# Designing a minibinder against an HTH cro/C1-type protein

The target was an HTH cro/C1-type domain-containing protein from Eubacteriales.

Target sequence: MDFFDNEQVGKRLRHLRCIMDISVSEMADSLGVTTGHFRKWERGDHAISLVGLDMLHRLYGMDLNYLITGKVREQDFANALFEMSPEEFFFMMRQILENCEEIYRERKEQKIVEKEEETM

Starting binder sequence: SFLNLFYIFAALVGNSPELDEKFDKLIDVIDAAGDDDDDDEDDDEKDKKLAKAMSDLFSEALKTYERLMKQR

Predicted complex (target, then binder):
Amino acid sequence: MDFFDNEQVGKRLRHLRCIMDISVSEMADSLGVTTGHFRKWERGDHAISLVGLDMLHRLYGMDLNYLITGKVREQDFANALFEMSPEEFFFMMRQILENCEEIYRERKEQKIVEKEEETM
Amino acid sequence: SFLNLFYIFAALVGNSPELDEKFDKLIDVIDAAGDDDDDDEDDDEKDKKLAKAMSDLFSEALKTYERLMKQR
Repeated sequence: MDFFDNEQVGKRLRHLRCIMDISVSEMADSLGVTTGHFRKWERGDHAISLVGLDMLHRLYGMDLNYLITGKVREQDFANALFEMSPEEFFFMMRQILENCEEIYRERKEQKIVEKEEETM
Repeated sequence: SFLNLFYIFAALVGNSPELDEKFDKLIDVIDAAGDDDDDDEDDDEKDKKLAKAMSDLFSEALKTYERLMKQR
């Protein structure tokens, strides 16, 4: 049984930040910490502070049950998974993958814009 | 909402370490998209890495889903 694991908490924080398409610098700035300190949270080198967890919940709507334990609330999402039809499964996977592809393309596009601005 | 769908997906991920690994790898590919490393890898090769990571995630998710539905 896995009660608490800083590396797993940090990994889930990174997953949530990435699927929300928020940079380390933007999220660190919002929380009032340095990027170096925030990266320590994502690597699991430091535990996320209680203030940090409160702000992640309030500012970004992160589910602290998922973030801390890796388990979603059983009544809401586990039941939805258990009762999921094949059509709902494919819809979910389509949405997850399209979101990831969109973020990927946006990061490539952002890099091109930044490169063009540097040459002006 | 998309976050609700993500949390249902996260519940699926919690049923398979292999699926968790595939998702983490997809995130790595997305993070690397903004890398301005000047190695031999071009945009077409980066796009192929994305496609493979997405395909691997889907395949593992389907295996996990099918396993859970047999136990239902």

All structures and outcomes here were computed, and none was measured in an assay.

## Mutant 1: L50F

When L50F was introduced into the starting design, predicted binding was essentially unchanged. In binder helix 3, Leu50 lay against the target's Glu101 and Tyr104, and phenylalanine reached Cys100 as well. However, binder Met54 lost target Glu101 and binder Leu57 lost target Met93, which may have offset the gain. The starting design remained the template.

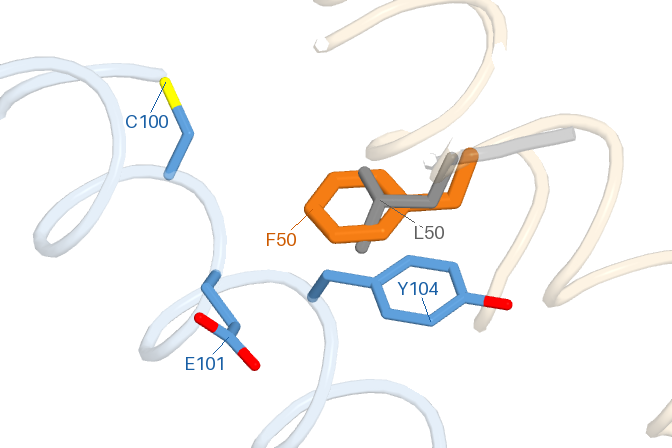
L50F beside target Cys100, Glu101 and Tyr104, with the old side chain gray, the new one orange and target residues blue. Here and below, any dashes link polar atoms that lie close in one sampled model; the discussion ignores those that don't recur across predictions.

## Mutant 2: D24E

The consequence of D24E was little change in predicted binding. Asp24, in binder helix 2, touched the target's Lys11, formed a salt bridge with Arg14 and hydrogen-bonded to His15. The longer glutamate gave up Arg14 and His15 for a salt bridge with Lys11, apparently an even trade within this basic patch. The template was kept.

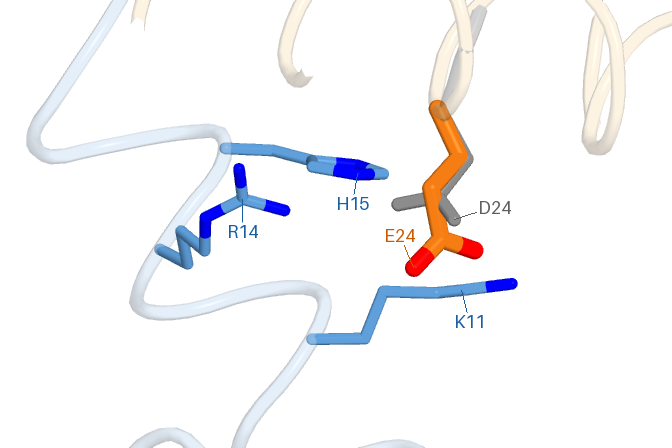
D24E with target Lys11, Arg14 and His15.

## Mutant 3: L3Y

L3Y made no real difference to modelled binding. Leu3, in binder helix 1, only grazed the target's Leu16, Tyr60 and Gly61, while tyrosine settled against target Met20. The position seemed too peripheral for a ring to matter, and leucine stayed.

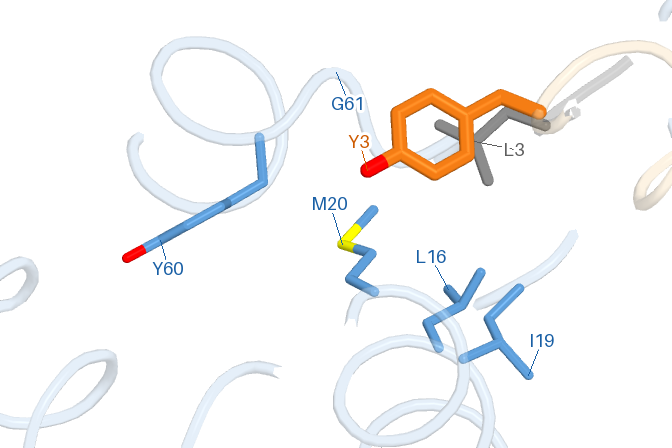
L3Y with target Leu16, Ile19, Met20, Tyr60 and Gly61.

## Mutant 4: A11R and L50F

When A11R and L50F were introduced together, predicted binding improved. Ala11, in binder helix 1, had scarcely reached the target's Val72 and Leu81. Arginine lay along target Val72 and Ala78 and hydrogen-bonded to the backbone of both, as suits a long side chain tipped with donors.

Binder Phe50 repeated its earlier contacts, with the same neighboring losses, and binder Ile8 lost target Leu81. Since L50F alone had been neutral, the arginine probably supplied the gain. Both substitutions entered the template.

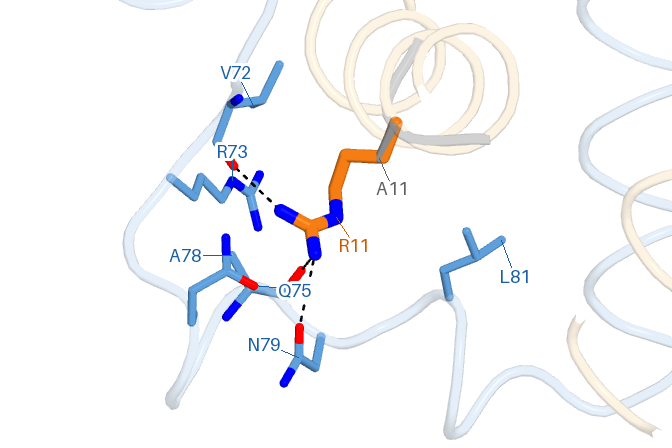
A11R with target Val72, Arg73, Gln75, Ala78, Asn79 and Leu81.

## Mutant 5: I8F and A33D

The consequence of I8F with A33D was weaker predicted binding. In binder helix 1, Ile8 rested on the target's Met92, and phenylalanine added Phe77, Ala80, Leu81 and Met84. In helix 2, A33D exchanged a contact with target Tyr104 for a salt bridge to target Arg39.

Meanwhile, binder Phe2 came away from target Ile19, Ile96 and Asn99, suggesting that helix 1 had shifted. This mutant alone could not apportion the loss, and neither substitution was kept.

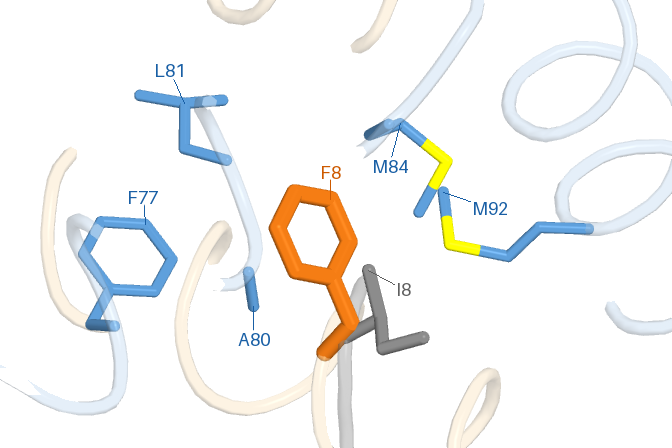
I8F with target Phe77, Ala80, Leu81, Met84 and Met92.

## Mutant 6: D20N and A33M

D20N with A33M gave a weaker predicted binder. Neutralizing Asp20, in binder helix 2, removed its salt bridge to the target's Lys11 and left asparagine just brushing His15. Methionine at binder position 33 kept target Tyr104 and extended to Arg107 and Lys108.

Asparagine may have offered too little in place of the bridge, or methionine may have been too bulky, since nearby binder Ile30 traded target Ile103 for Arg107. The template stood.

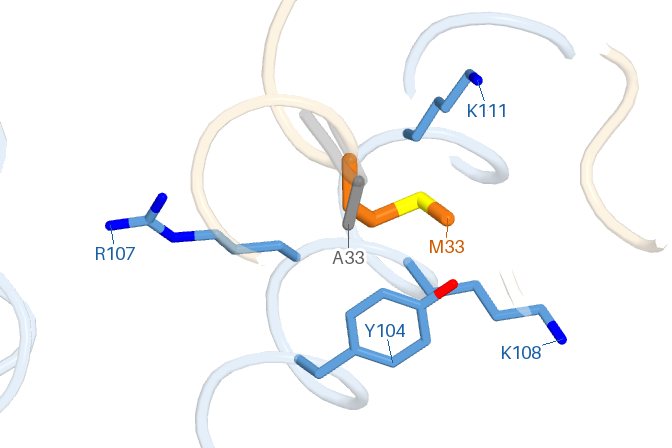
A33M with target Tyr104, Arg107, Lys108 and Lys111.

## Mutant 7: I8F

When I8F was introduced by itself, predicted binding fell sharply. The ring again contacted the target's Phe77, Ala80, Leu81, Met84 and Met92, but binder Tyr7 lost target Val72, binder Arg11 lost target Ala78, and binder Asp24 no longer rested against target His15.

Although the surroundings were hydrophobic, the ring probably fitted only by displacing its neighbors. I8F could therefore have accounted for the decline in mutant 5 without help from A33D. Ile8 was retained.

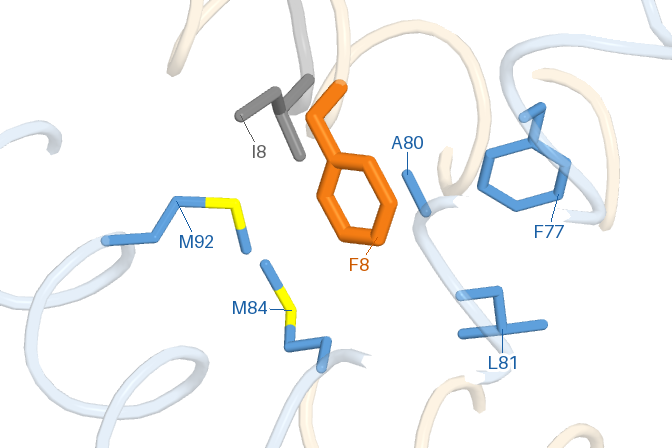
I8F among target Phe77, Ala80, Leu81, Met84 and Met92.

## Mutant 8: F23Y and K46R

The consequence of F23Y with K46R was a decline in modelled binding. In binder helix 2, Tyr23 met the target's His15 just as phenylalanine had. In helix 3, Arg46 preserved the backbone hydrogen bond with target Tyr104 but brought its positive charge near target Lys111.

Repulsion may have contributed, as may the loss of the bridge from binder Asp24 to target Arg14 and of binder Phe6's contact with target Ile96. Both substitutions were dropped.

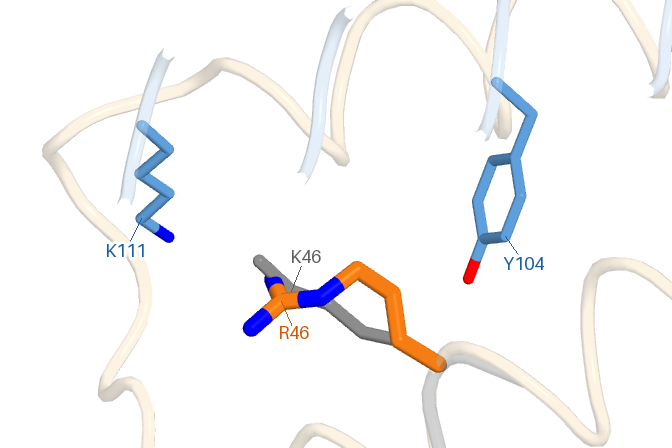
K46R with target Tyr104 and Lys111.

## Mutant 9: D20E and F23I

D20E with F23I gave a much weaker predicted binder. Glutamate kept the charge at binder position 20 but missed the salt bridge to the target's Lys11, only skimming Arg12. Isoleucine at position 23 made little of the contact that phenylalanine had with target His15, and binder Asp24 lost its bridge to target Arg14.

Together, the substitutions appeared to loosen helix 2's hold on the basic patch, though their shares could not be separated. The template was unchanged.

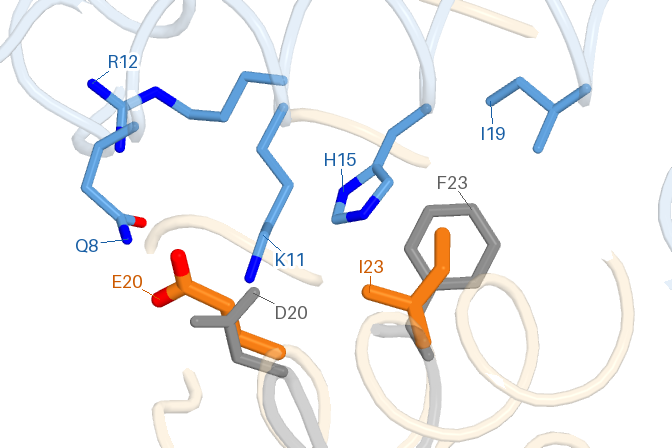
D20E and F23I with target Gln8, Lys11, Arg12, His15 and Ile19.

## Mutant 10: D31E and D36E

When D31E and D36E were introduced, predicted binding strengthened. Asp31, in binder helix 2, already bridged the target's Arg14 and Arg107. With an extra methylene, glutamate reached Arg17 too, and binder Ile27 gained a contact with target Arg14. Binder loop residue 36 stayed at the fringe of target Lys111 with either acid.

The contacts pointed to Glu31 as the likelier contributor, but it was not tested alone. This mutant became the template.

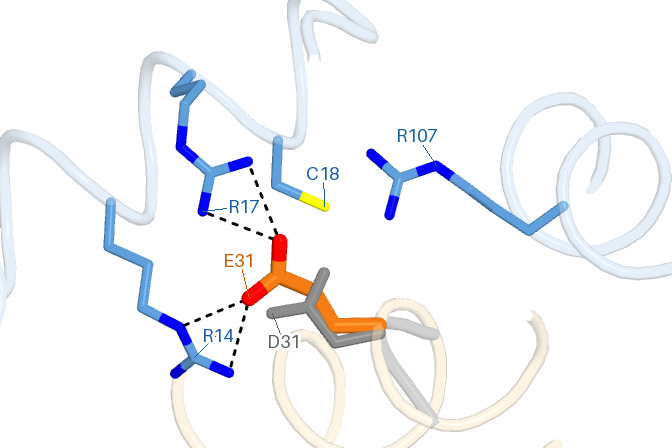
D31E with target Arg14, Arg17, Cys18 and Arg107.

## Mutant 11: F2A

The consequence of F2A was weaker computed binding. At the start of binder helix 1, Phe2 covered the target's Ile19, Ile96 and Asn99, whereas alanine made no lasting contact. Binder Phe23 picked up target Ile19, but this apparently could not replace the surface buried by the missing ring. Phe2 stayed.

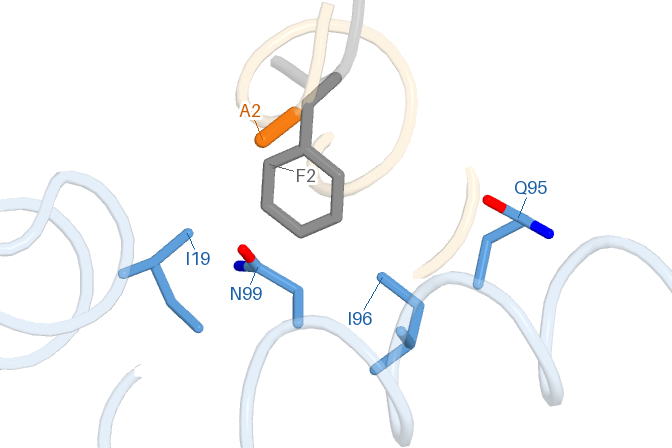
F2A with target Ile19, Gln95, Ile96 and Asn99.

## Mutant 12: I30K and D38W

I30K with D38W gave a poorer predicted binder. Ile30, in binder helix 2, sat among the target's Cys18, Cys100, Ile103 and Tyr104. Lysine kept most of that packing and hydrogen-bonded to the Cys18 backbone, but placed a positive charge near target Arg107. Binder Glu31 also lost its bridge to target Arg14.

In the binder loop, D38W replaced a salt bridge to target Lys111 with simple packing. Both substitutions made the binder less negative opposite basic residues, a plausible cause of the decline, and neither was kept.

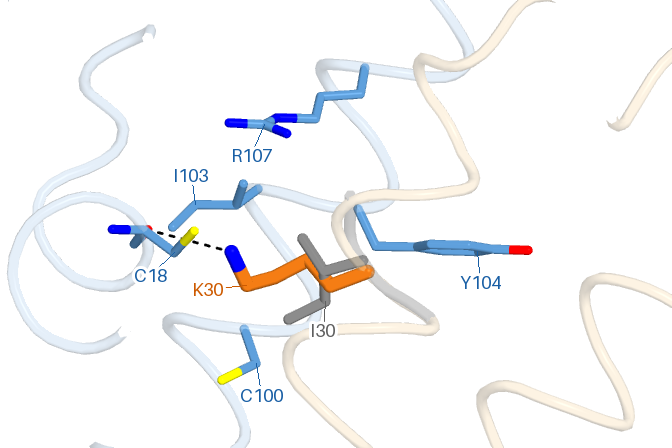
I30K with target Cys18, Cys100, Ile103, Tyr104 and Arg107.

## Mutant 13: F23M and D35T

When F23M and D35T were introduced, predicted binding weakened. Binder Met23 still touched the target's His15. At the end of helix 2, Thr35 gained a backbone hydrogen bond with target Lys111, which aspartate had hardly approached.

The contacts did not explain the decline. Every mutant that replaced Phe23 had fared worse, hinting that the unmodified ring mattered, but each carried a second substitution. The template stood.

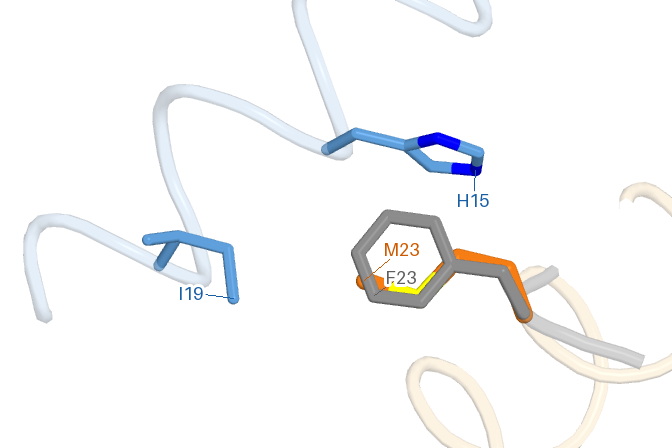
F23M with target His15 and Ile19.

## Mutant 14: L5Y and M54I

The consequence of L5Y with M54I was roughly preserved binding in the prediction. In binder helix 1, Tyr5 kept leucine's contacts with the target's Met92 and Gln95 and added Phe91. In helix 3, Ile54 met target Leu97 as methionine had. Binder Glu36 also came near the like-charged target Glu114. Both sites seemed tolerant, but neither substitution was adopted.

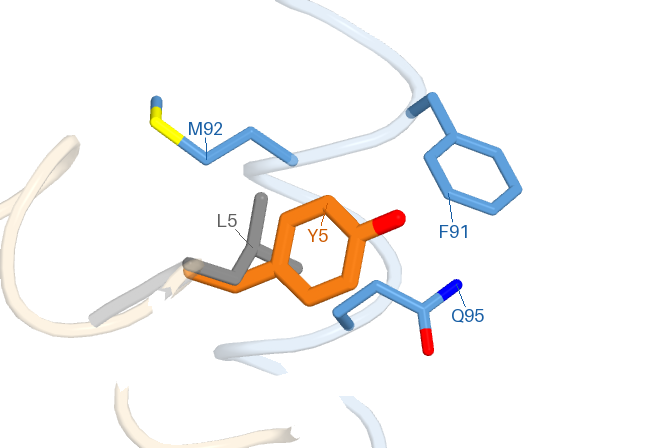
L5Y with target Phe91, Met92 and Gln95.

## Mutant 15: D20F

D20F gave a better predicted binder. Binder position 20 surrendered its salt bridge to the target's Lys11, and the new ring lay against target Gln8, Lys11 and His15. Binder Asp24 took over the bridge to Lys11, although binder Phe6 lost target Ile96.

Polar side chains also present surfaces that a ring can cover, and phenylalanine probably gained by burying these while its neighbor satisfied the charge. Asparagine and glutamate had lost the bridge without providing such packing. D20F joined the template.

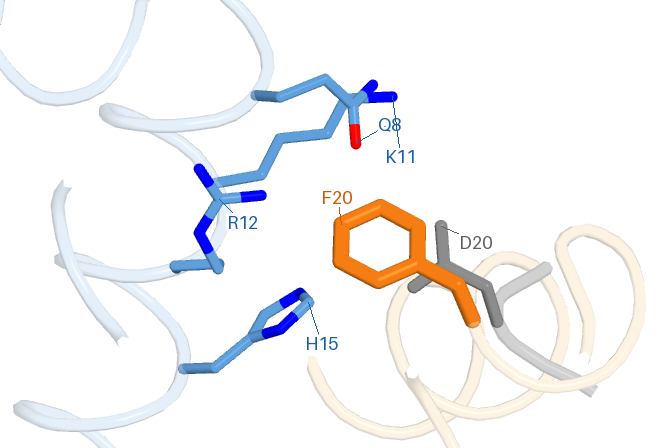
D20F with target Gln8, Lys11, Arg12 and His15.

## Mutant 16: I8S

When I8S was introduced, modelled binding barely moved. Binder Ile8 had rested on the target's Met92, while serine only grazed Met84 and Met92. Nearby contacts rearranged, with binder Leu12 moving from target Leu81 to Phe82. Taken with I8F, this suggested that position 8 contributed little but was sensitive to excess bulk. Isoleucine remained.

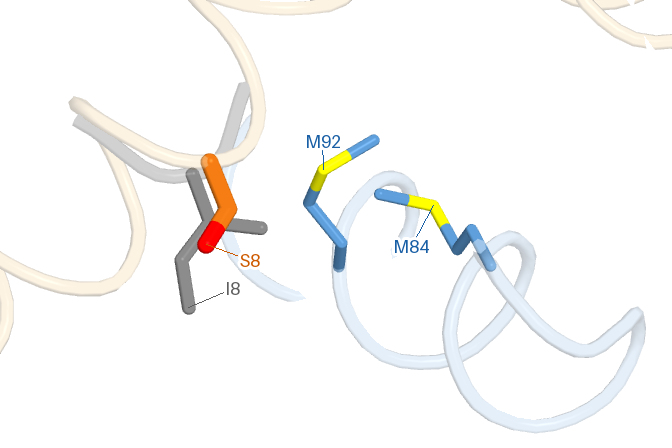
I8S with target Met84 and Met92.

## Mutant 17: D42S and D44E

The consequence of D42S with D44E was essentially unchanged predicted binding. Binder residue 42, in the loop, and residue 44, early in helix 3, had no persistent target contact before or after, which probably explained their indifference. The template was kept.

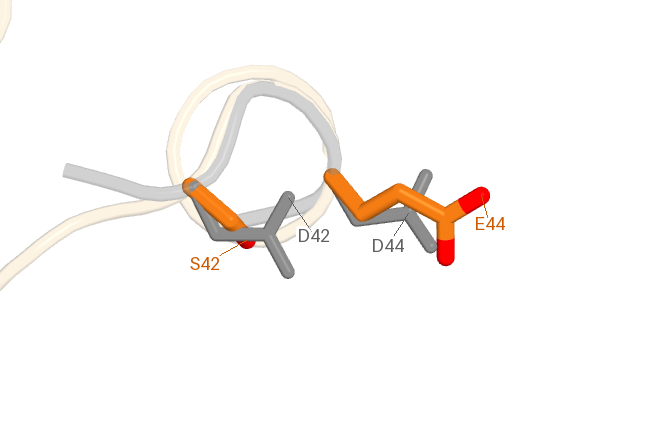
D42S and D44E, with no target residue close enough to be drawn.

## Mutant 18: N4P and L5V

N4P with L5V made no appreciable difference to predicted binding. Binder position 4 was clear of the target as either residue, and proline is often tolerated in a helix's first turn. Val5 largely withdrew from the target's Met92 and Gln95, while binder Phe2 picked up Gln95, perhaps compensating. Neither substitution was carried forward.

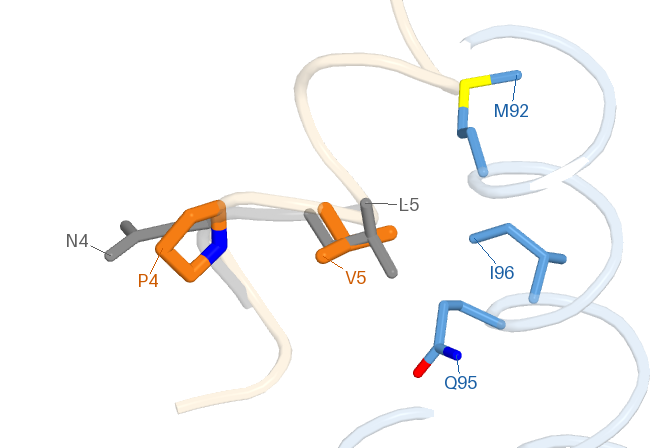
L5V and N4P with target Met92, Gln95 and Ile96.

## The best design

Mutant 15 was the best overall. It carried A11R, D20F, D31E, D36E and L50F, had a confidently modelled interface, and was predicted to bind far better than the starting design.

Final binder sequence: SFLNLFYIFARLVGNSPELFEKFDKLIDVIEAAGDEDDDDEDDDEKDKKFAKAMSDLFSEALKTYERLMKQR

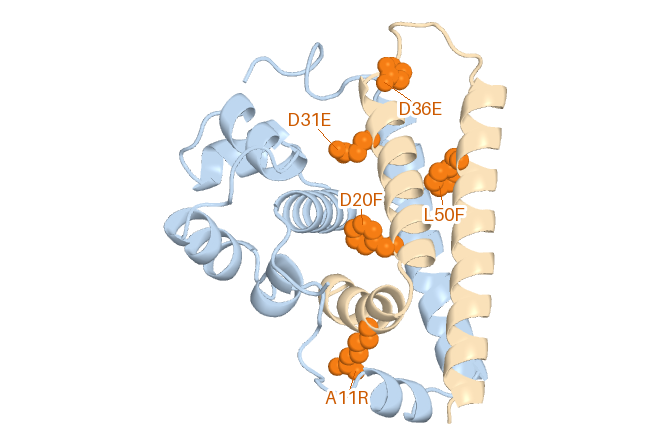
The final complex, with the target pale blue, the binder pale orange and side chains that differ from the start as orange spheres.

## What this target wants from a binder

On binder helix 1, the predictions favored a large hydrophobic residue at position 2, against target Ile19 and Ile96, and arginine at 11. That arginine finally lay along target Val72 and Phe77 without its earlier hydrogen bonds, so its reach may have mattered most. Position 5 was permissive, and position 8 accepted isoleucine or serine.

On helix 2, they favored phenylalanine at 20 and probably 23, against target His15, with acids at 24, 28 and 31 facing target Lys11, Arg14, Arg17 and Arg107. Glutamate appeared preferable at 31, and a hydrophobic residue at 30.

Binder Phe6, Tyr7 and Phe9, along with Phe58 and Tyr65 on helix 3, supplied broad aromatic packing, and binder Asp47 engaged target Tyr104 and Lys108. These residues were never varied, so their importance was inferred from contacts alone.

The predictions argued against phenylalanine at binder position 8 and alanine at 2. Less certainly, since the evidence came from paired substitutions, they disfavored replacing Phe23 or bringing positive charge near target Arg107 and Lys111.